Side-chain changes in a nanobody modelled against a HigB family toxin

The starting design was a 126-residue nanobody (VHH) that sat against its target mainly through CDR3. The target was a HigB family toxin of a type II toxin-antitoxin system from Cyanobacteriota.

Target sequence: MRLIAIAKLREAASNYPDVSNQIEDFYRTLKIVDWQNLIDVQKTFFSAEAVGNFTVINIKGNKYRLILDINYQKQLVFFKYFLTHAEYSKDKWKNDSHYQS

Starting design: EVQLVESGGGVVQPGGSLRLSCAASGFTFSDSMMYWYRQAAGIERELIASIYSGGSTYYVKSVKGRFTISRDNSENTMYLQMNSLRAEDTGLYYCAKSKLNIEIIPGGSLSAFLYWGQGTLVTVSS

The predicted pose of the binder on its target:
Amino acid sequence: MRLIAIAKLREAASNYPDVSNQIEDFYRTLKIVDWQNLIDVQKTFFSAEAVGNFTVINIKGNKYRLILDINYQKQLVFFKYFLTHAEYSKDKWKNDSHYQS
Amino acid sequence: EVQLVESGGGVVQPGGSLRLSCAASGFTFSDSMMYWYRQAAGIERELIASIYSGGSTYYVKSVKGRFTISRDNSENTMYLQMNSLRAEDTGLYYCAKSKLNIEIIPGGSLSAFLYWGQGTLVTVSS
């Protein structure tokens, strides 16, 4: 699958030196997989869950949340948000226009 | 250097039990997701169980309820407790660790990112 856009994900994660390797390895993983549905995502990332129209993945245990918009038909993964657990729990990311549309 | 050394394989009767060990070195074991694979004759290696750094576990359907993966971070050792063994469990059992820092279940082509042990042979005599 293709990540749109890795540069924005790197920028969002740039304030957290402890995740740079995890972000690069997420990108490497994404280039190889061909997920067709959420079940396939969960076969790669066991913690993956659908929340509204987005897919949420835990990064570095429970410390971070990676929020994605996955187009399975086009094989595209859109980066939406990279949040700490505390930021994620505030639910501000649910104000995104694509969350429930 | 990453090193994974399996032990505890042997010959056992159907319905019997074995405990496999994987001694790990050359990386921070407590931070790493670990895997057990097996290979029957003429078949590709298959993932059978995974354990996350935090202790959460994953099992394939064919072993769920019979096998238990565990870890001891103080000994840098992973275990596989195998109960109710069947003839189809015969094979070479491998310990594996991801080359990646992200915790994934390495299905299909993602197994290219694994470090492998030498394997330990399990034979279930019928």

Residues are numbered sequentially along each chain, without an antibody numbering scheme. Every structure and outcome described here came from computational prediction, and none was measured.

In CDR3, L100 rested against target D25, while N101 lay against target N21 and made a backbone hydrogen bond to D25. Binder I102 touched target D25, F26 and F45, and binder I104 met T29, T44 and F45. Binder I105 lay against target K43 and shared a main-chain hydrogen bond with T44. Further along the loop, L110 covered target T29, I32 and V33, and F113 also touched I32. From CDR2, Y52 reached target F46. Each round altered the baseline, meaning the best design so far, and was compared with it.

1. Provided S111R and F113L were present, the binder's hold on the target was predicted to tighten. Binder position 111 made no lasting contact as either serine or arginine, and L113 rested on target I32 as the phenylalanine had. Binder N101 gained a backbone hydrogen bond to target Q22, which may have helped, although neither change could be credited separately. Both were carried into the new baseline.

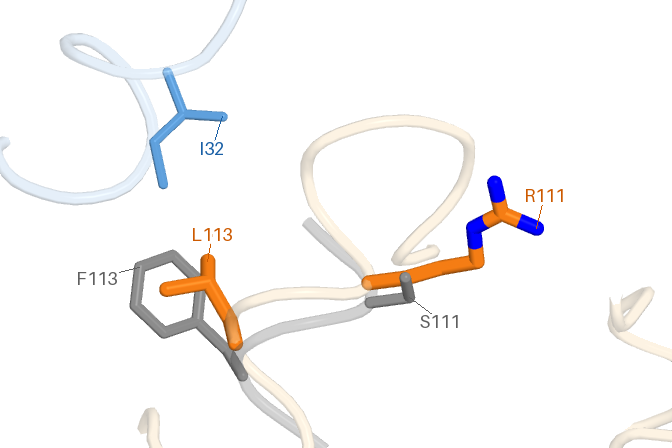
S111R and F113L are shown with target I32, with old side chains in gray, new ones in orange and target residues in blue. These views use one predicted model apiece and draw its polar contacts as dashes; the text counts only contacts that most of the models share.

2. Under E103P and L110Y, predicted binding was severely impaired. Binder E103 had only grazed target T44, F45 and G61, whereas L110 had nestled against T29, I32, V33 and T44. The variant could not be placed reliably on the target. Proline may have distorted the loop, or tyrosine may have been too large for the leucine's site.

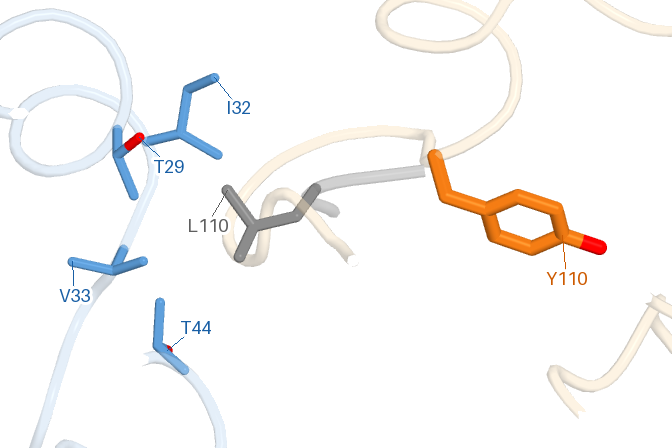
L110Y is shown with target T29, I32, V33 and T44, the variant overlaid on the earlier pose.

3. When E103Y and I104L were applied, the modelled interaction weakened greatly. Binder I104 had leaned on target F45, next to the lightly engaged E103, and no dependable pose remained. Leucine is as hydrophobic as isoleucine but branches differently, so shape may have mattered, though the bulky tyrosine could equally have been responsible.

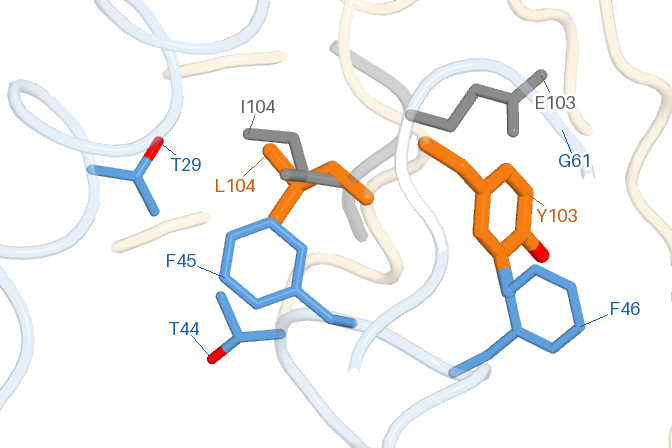
E103Y and I104L are shown with target T29, T44, F45, F46 and G61.

4. With I102V and L113D, the binder was expected to bind far less avidly. Binder I102 had touched target D25, F26 and F45, and L113 had covered I32; the new contacts could not be established. Valine shortened one hydrophobic side chain and aspartate replaced another with a charge, and either could have been costly.

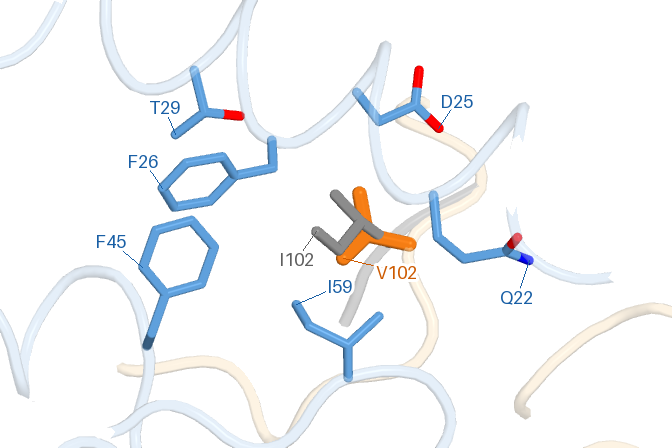
I102V is shown among target Q22, D25, F26, T29, F45 and I59.

5. According to the prediction, the variant with Y58F and I104F bound far worse than the baseline. Binder Y58 had rested on target F46, but F58, lacking the hydroxyl, made no stable contact. Binder F104 touched target T44 as well as F45. Elsewhere, binder N101 lost its bond to target Q22 and binder I105 left F46, suggesting a shift in CDR3 that this pair could not assign to either change.

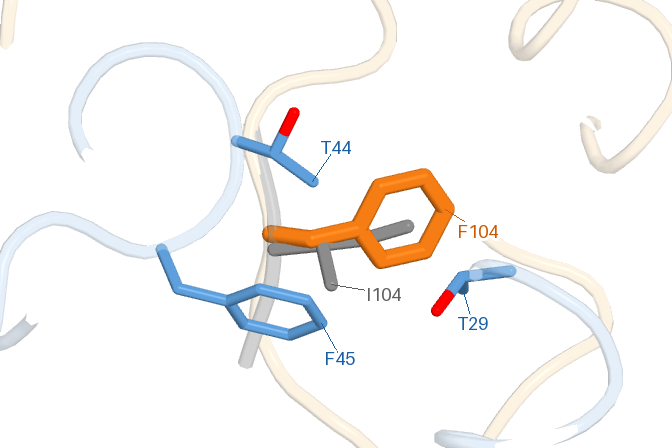
I104F is shown with target T29, T44 and F45.

6. After I104F alone, the computed affinity was much lower. The ring reached target T29 and T44 in addition to F45, but binder I105 parted from target K43 and F46, and binder N101 again lost Q22. The larger side chain apparently made its contacts at its neighbours' expense. It was enough to cause a large loss, leaving the effect of Y58F unknown.

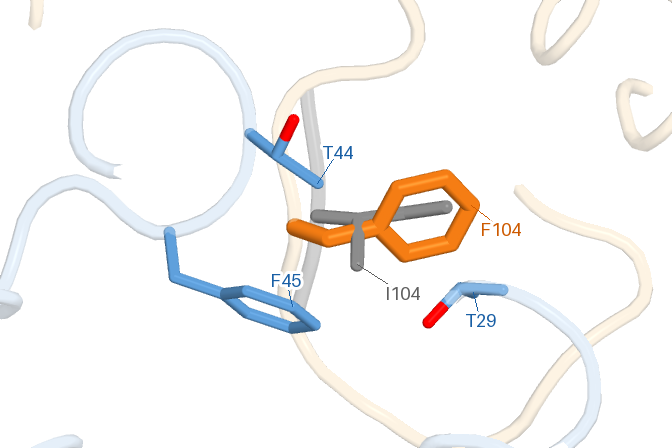
The single change I104F is shown beside target T29, T44 and F45.

7. Once I102K was present, the binder's hold was predicted to loosen sharply. The isoleucine had lain against target D25, F26 and F45, and the lysine variant found no reliable placement. Although lysine could in principle pair with D25, burying a charge beside two aromatic rings probably cost more than such a pairing returned.

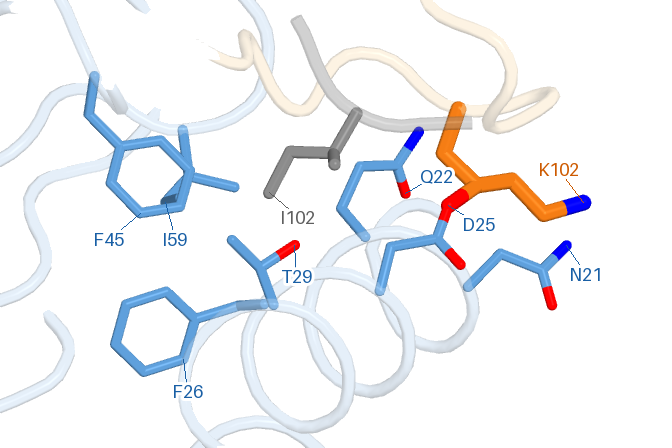
I102K is shown among target N21, Q22, D25, F26, T29, F45 and I59.

8. Under I102R, modelled binding was badly impaired, and no trustworthy pose emerged. Arginine, though longer than lysine and able to stack on rings, did not substitute for the isoleucine against target D25, F26 and F45. The two single changes suggested that this site favored a compact, nonpolar side chain.

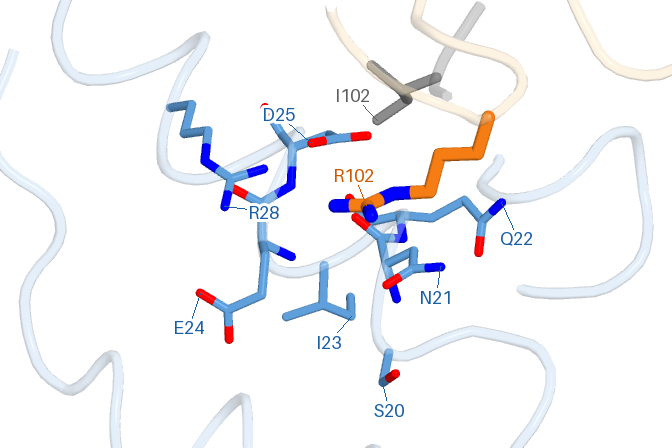
I102R is overlaid on the earlier pose, with target residues including N21, Q22, D25 and R28.

9. When G55D was applied, binding was expected to weaken. Neither residue at this CDR2 position made lasting contact with the target. Binder Y52 gained contact with target K60, and binder E103 formed hydrogen bonds to the backbones of K60 and G61, but binder I105 and L113 lost target K43 and I32, respectively. Replacing the flexible glycine may have reseated the binder, although the contacts did not clearly explain the net loss.

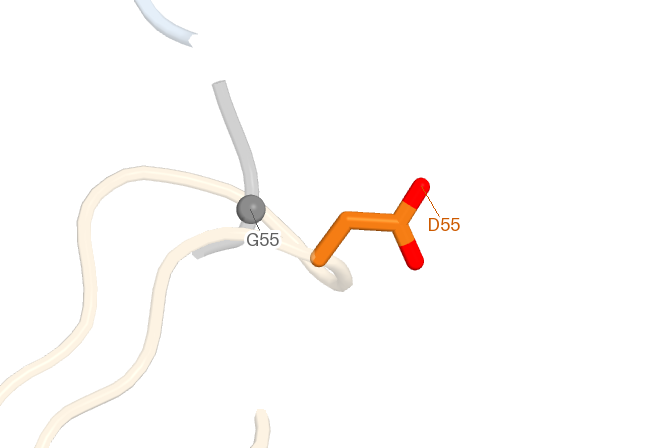
G55D is shown with the old binder overlaid on the new pose and no target residue near enough to draw.

10. With Y52H, the binder was predicted to bind far less avidly. The tyrosine had pressed against target F46, whereas histidine kept no steady contact, and binder I105 also slipped from target K43. The smaller, more polar ring probably could not reproduce the aromatic packing by which CDR2 supported the interface.

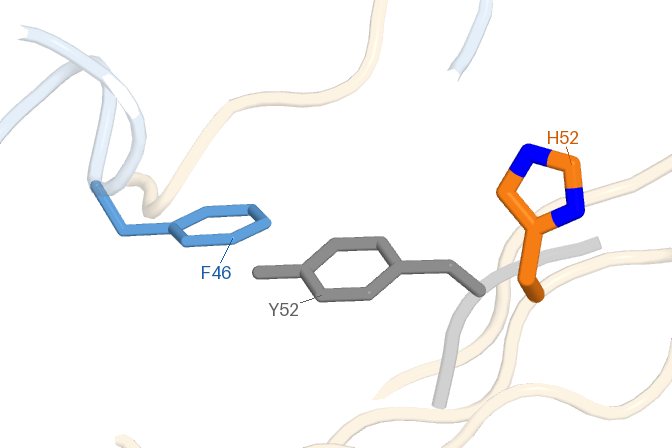
Y52H is shown beside target F46.

11. According to the prediction, the variant with L100W and I104W bound much worse than the baseline. Binder L100 had touched target D25 and binder I104 had touched F45, but the variant's position was uncertain. Crowding at 104 would agree with the result for I104F, although the two tryptophans were not tested separately.

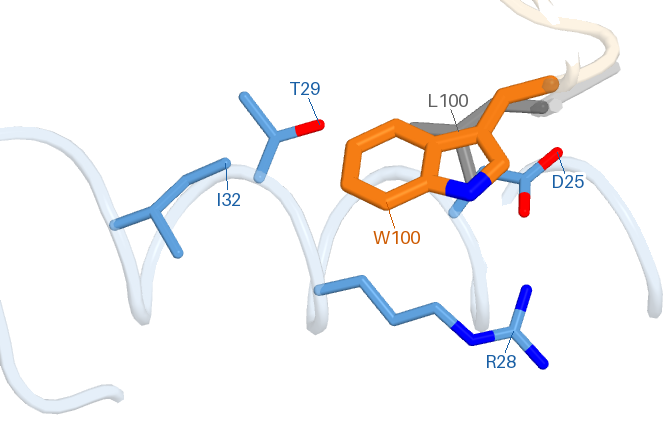
L100W is shown with target D25, R28, T29 and I32.

12. After L100E and N101E, the computed affinity was far lower. Binder L100 had rested on target D25, and N101 had made backbone hydrogen bonds to target Q22 and D25. No convincing pose remained, plausibly because the new negative charges were repelled by the acidic D25 on that helix.

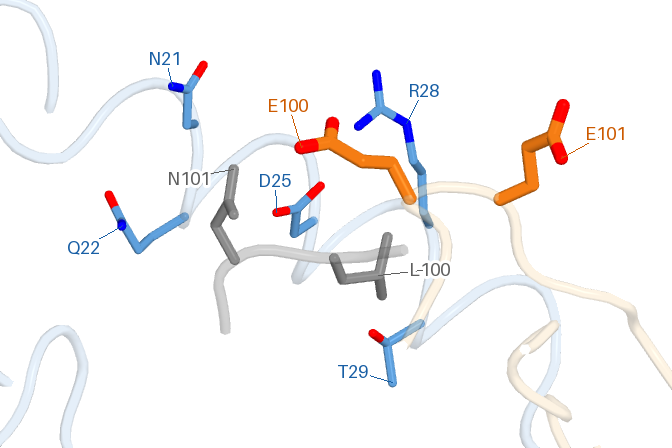
L100E and N101E are overlaid on the earlier pose, with target N21, Q22, D25, R28 and T29.

13. With I105P present, the modelled hold on the target loosened greatly. The isoleucine had contacted target K43 and F46 while its main chain bonded to that of target T44. Proline has no amide hydrogen and restricts the backbone, so it may have disrupted both the bond and the packing, though the variant could not be positioned well enough to tell.

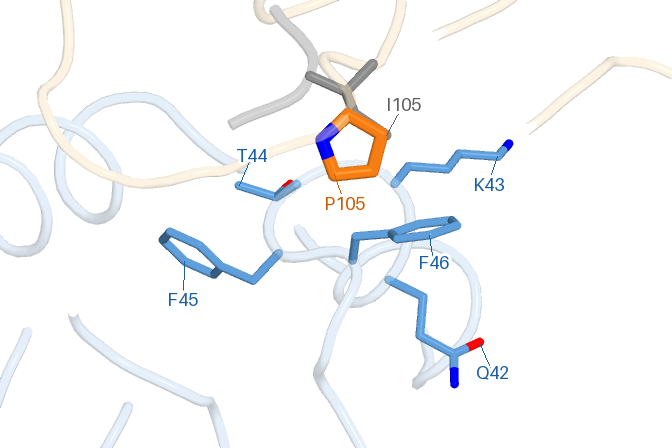
I105P is shown with target Q42, K43, T44, F45 and F46.

14. Under E103D and I104L, predicted binding was strongly impaired, with no reliable pose. Both changes were conservative, one shortening a side chain that skimmed target T44, F45 and G61, the other reshaping one that lay on F45. The recurrence of I104L from round 3 cast suspicion on it, but binder position 103 had changed both times.

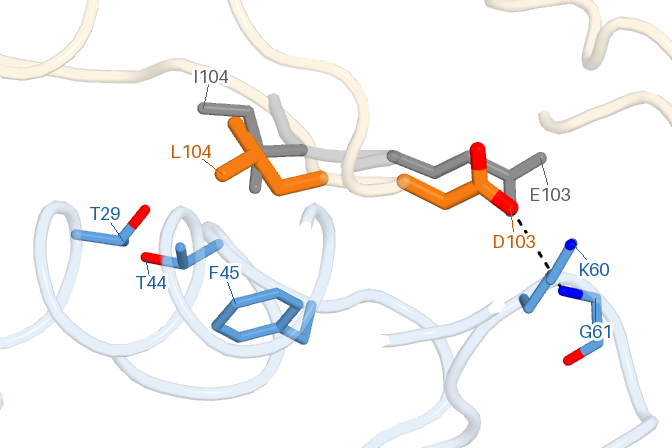
E103D and I104L are shown with target T29, T44, F45, K60 and G61.

15. When Y58S and L110Y were applied, the computed interaction weakened drastically, and the binder's placement became uncertain. Serine removed the ring that had met target F46, while tyrosine enlarged the side chain that had fitted against target T29, I32, V33 and T44. As in round 2, L110Y was a plausible cause but was not isolated.

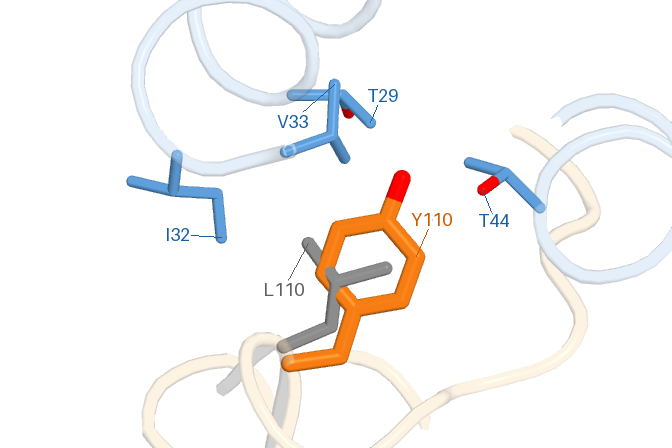
L110Y is shown among target T29, I32, V33 and T44.

16. With L100D, the binder was expected to bind much less avidly. The leucine had lain against target D25, and the aspartate variant gave no dependable pose. Lost nonpolar contact and repulsion between carboxylates were both likely contributors, consistent with the acidic pair in round 12.

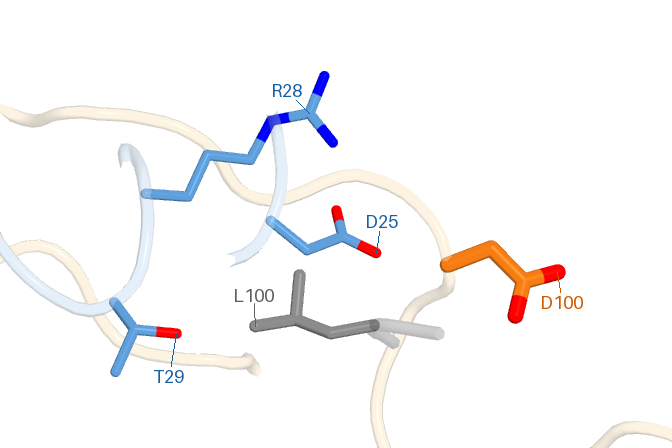
L100D is overlaid on the earlier pose, with target D25, R28 and T29.

17. According to the prediction, the S109R variant bound far better than the baseline. Serine had only brushed target I32, whereas arginine lay against it, hydrogen-bonded to its backbone and formed a salt bridge with target D34. Binder E103 also gained a hydrogen bond to the backbone of target G61. Arginine's reach and charge seemed well suited to this spot, where a helix gave way to a loop bearing an acidic residue. The change joined the baseline.

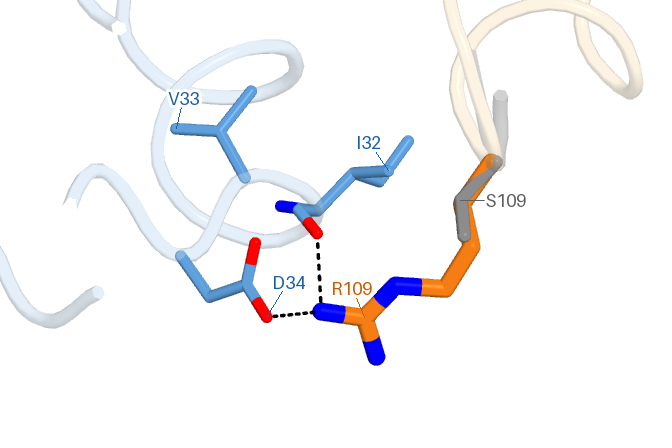
S109R is shown with target I32, V33 and D34.

18. After N101I, the predicted affinity was far lower than that of the new baseline. The asparagine had made a backbone hydrogen bond to target D25, and the variant could not be placed with confidence. A backbone bond did not by itself explain a side-chain preference, but the branched, nonpolar isoleucine may have disfavored the loop shape that allowed it.

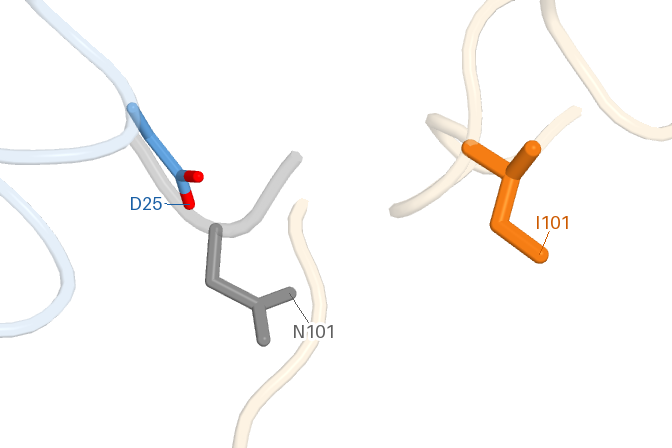
N101I is overlaid on the earlier pose, beside target D25.

The best design overall came from round 17 and carried S109R, S111R and F113L. It was predicted to bind far better than the start, with a confidently modelled interface.

Final design: EVQLVESGGGVVQPGGSLRLSCAASGFTFSDSMMYWYRQAAGIERELIASIYSGGSTYYVKSVKGRFTISRDNSENTMYLQMNSLRAEDTGLYYCAKSKLNIEIIPGGRLRALLYWGQGTLVTVSS

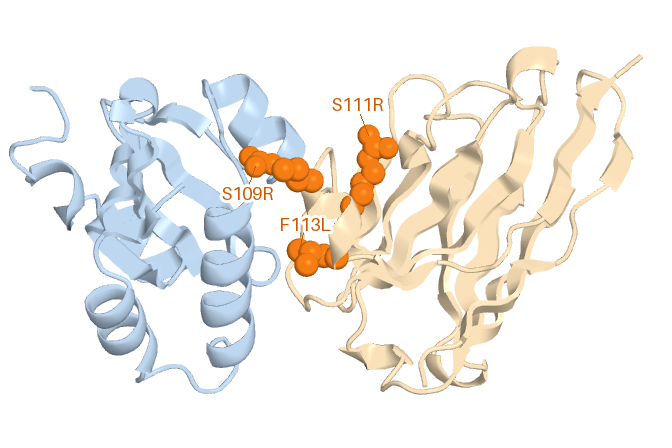
The whole final complex is shown with the target in pale blue, the binder in pale orange and the side chains changed by S109R, S111R and F113L as orange spheres.

Taken together, the predictions favored a closely fitted, largely aliphatic CDR3. Binder I102 lay on target D25, F26 and F45, I104 on target T44 and F45, and I105 on target K43, T44 and F46, with its main chain bonded to T44. Leucines flanked this core, binder L100 against target D25 and R28, L110 against target T29, I32 and V33, and L113 against target I32. In CDR2, Y52 and Y58 supplied aromatic packing on target F46, with the clearer evidence for Y52.

The favored polar contacts lay around that core. Chief among them was an arginine at binder position 109, engaging target I32 and D34. Binder N101 and E103 added hydrogen bonds to target D25 and G61, respectively, while R111 had no evident contact role.

Among single changes to the binder, the predictions disfavored positive charge at 102, aspartate at 100 or 55, phenylalanine at 104, proline at 105, isoleucine at 101 and histidine at 52. I104L and L110Y were suspect only from paired changes. On this target, the predictions favored preserving the size and shape of the hydrophobic core and adding a complementary charge at its rim.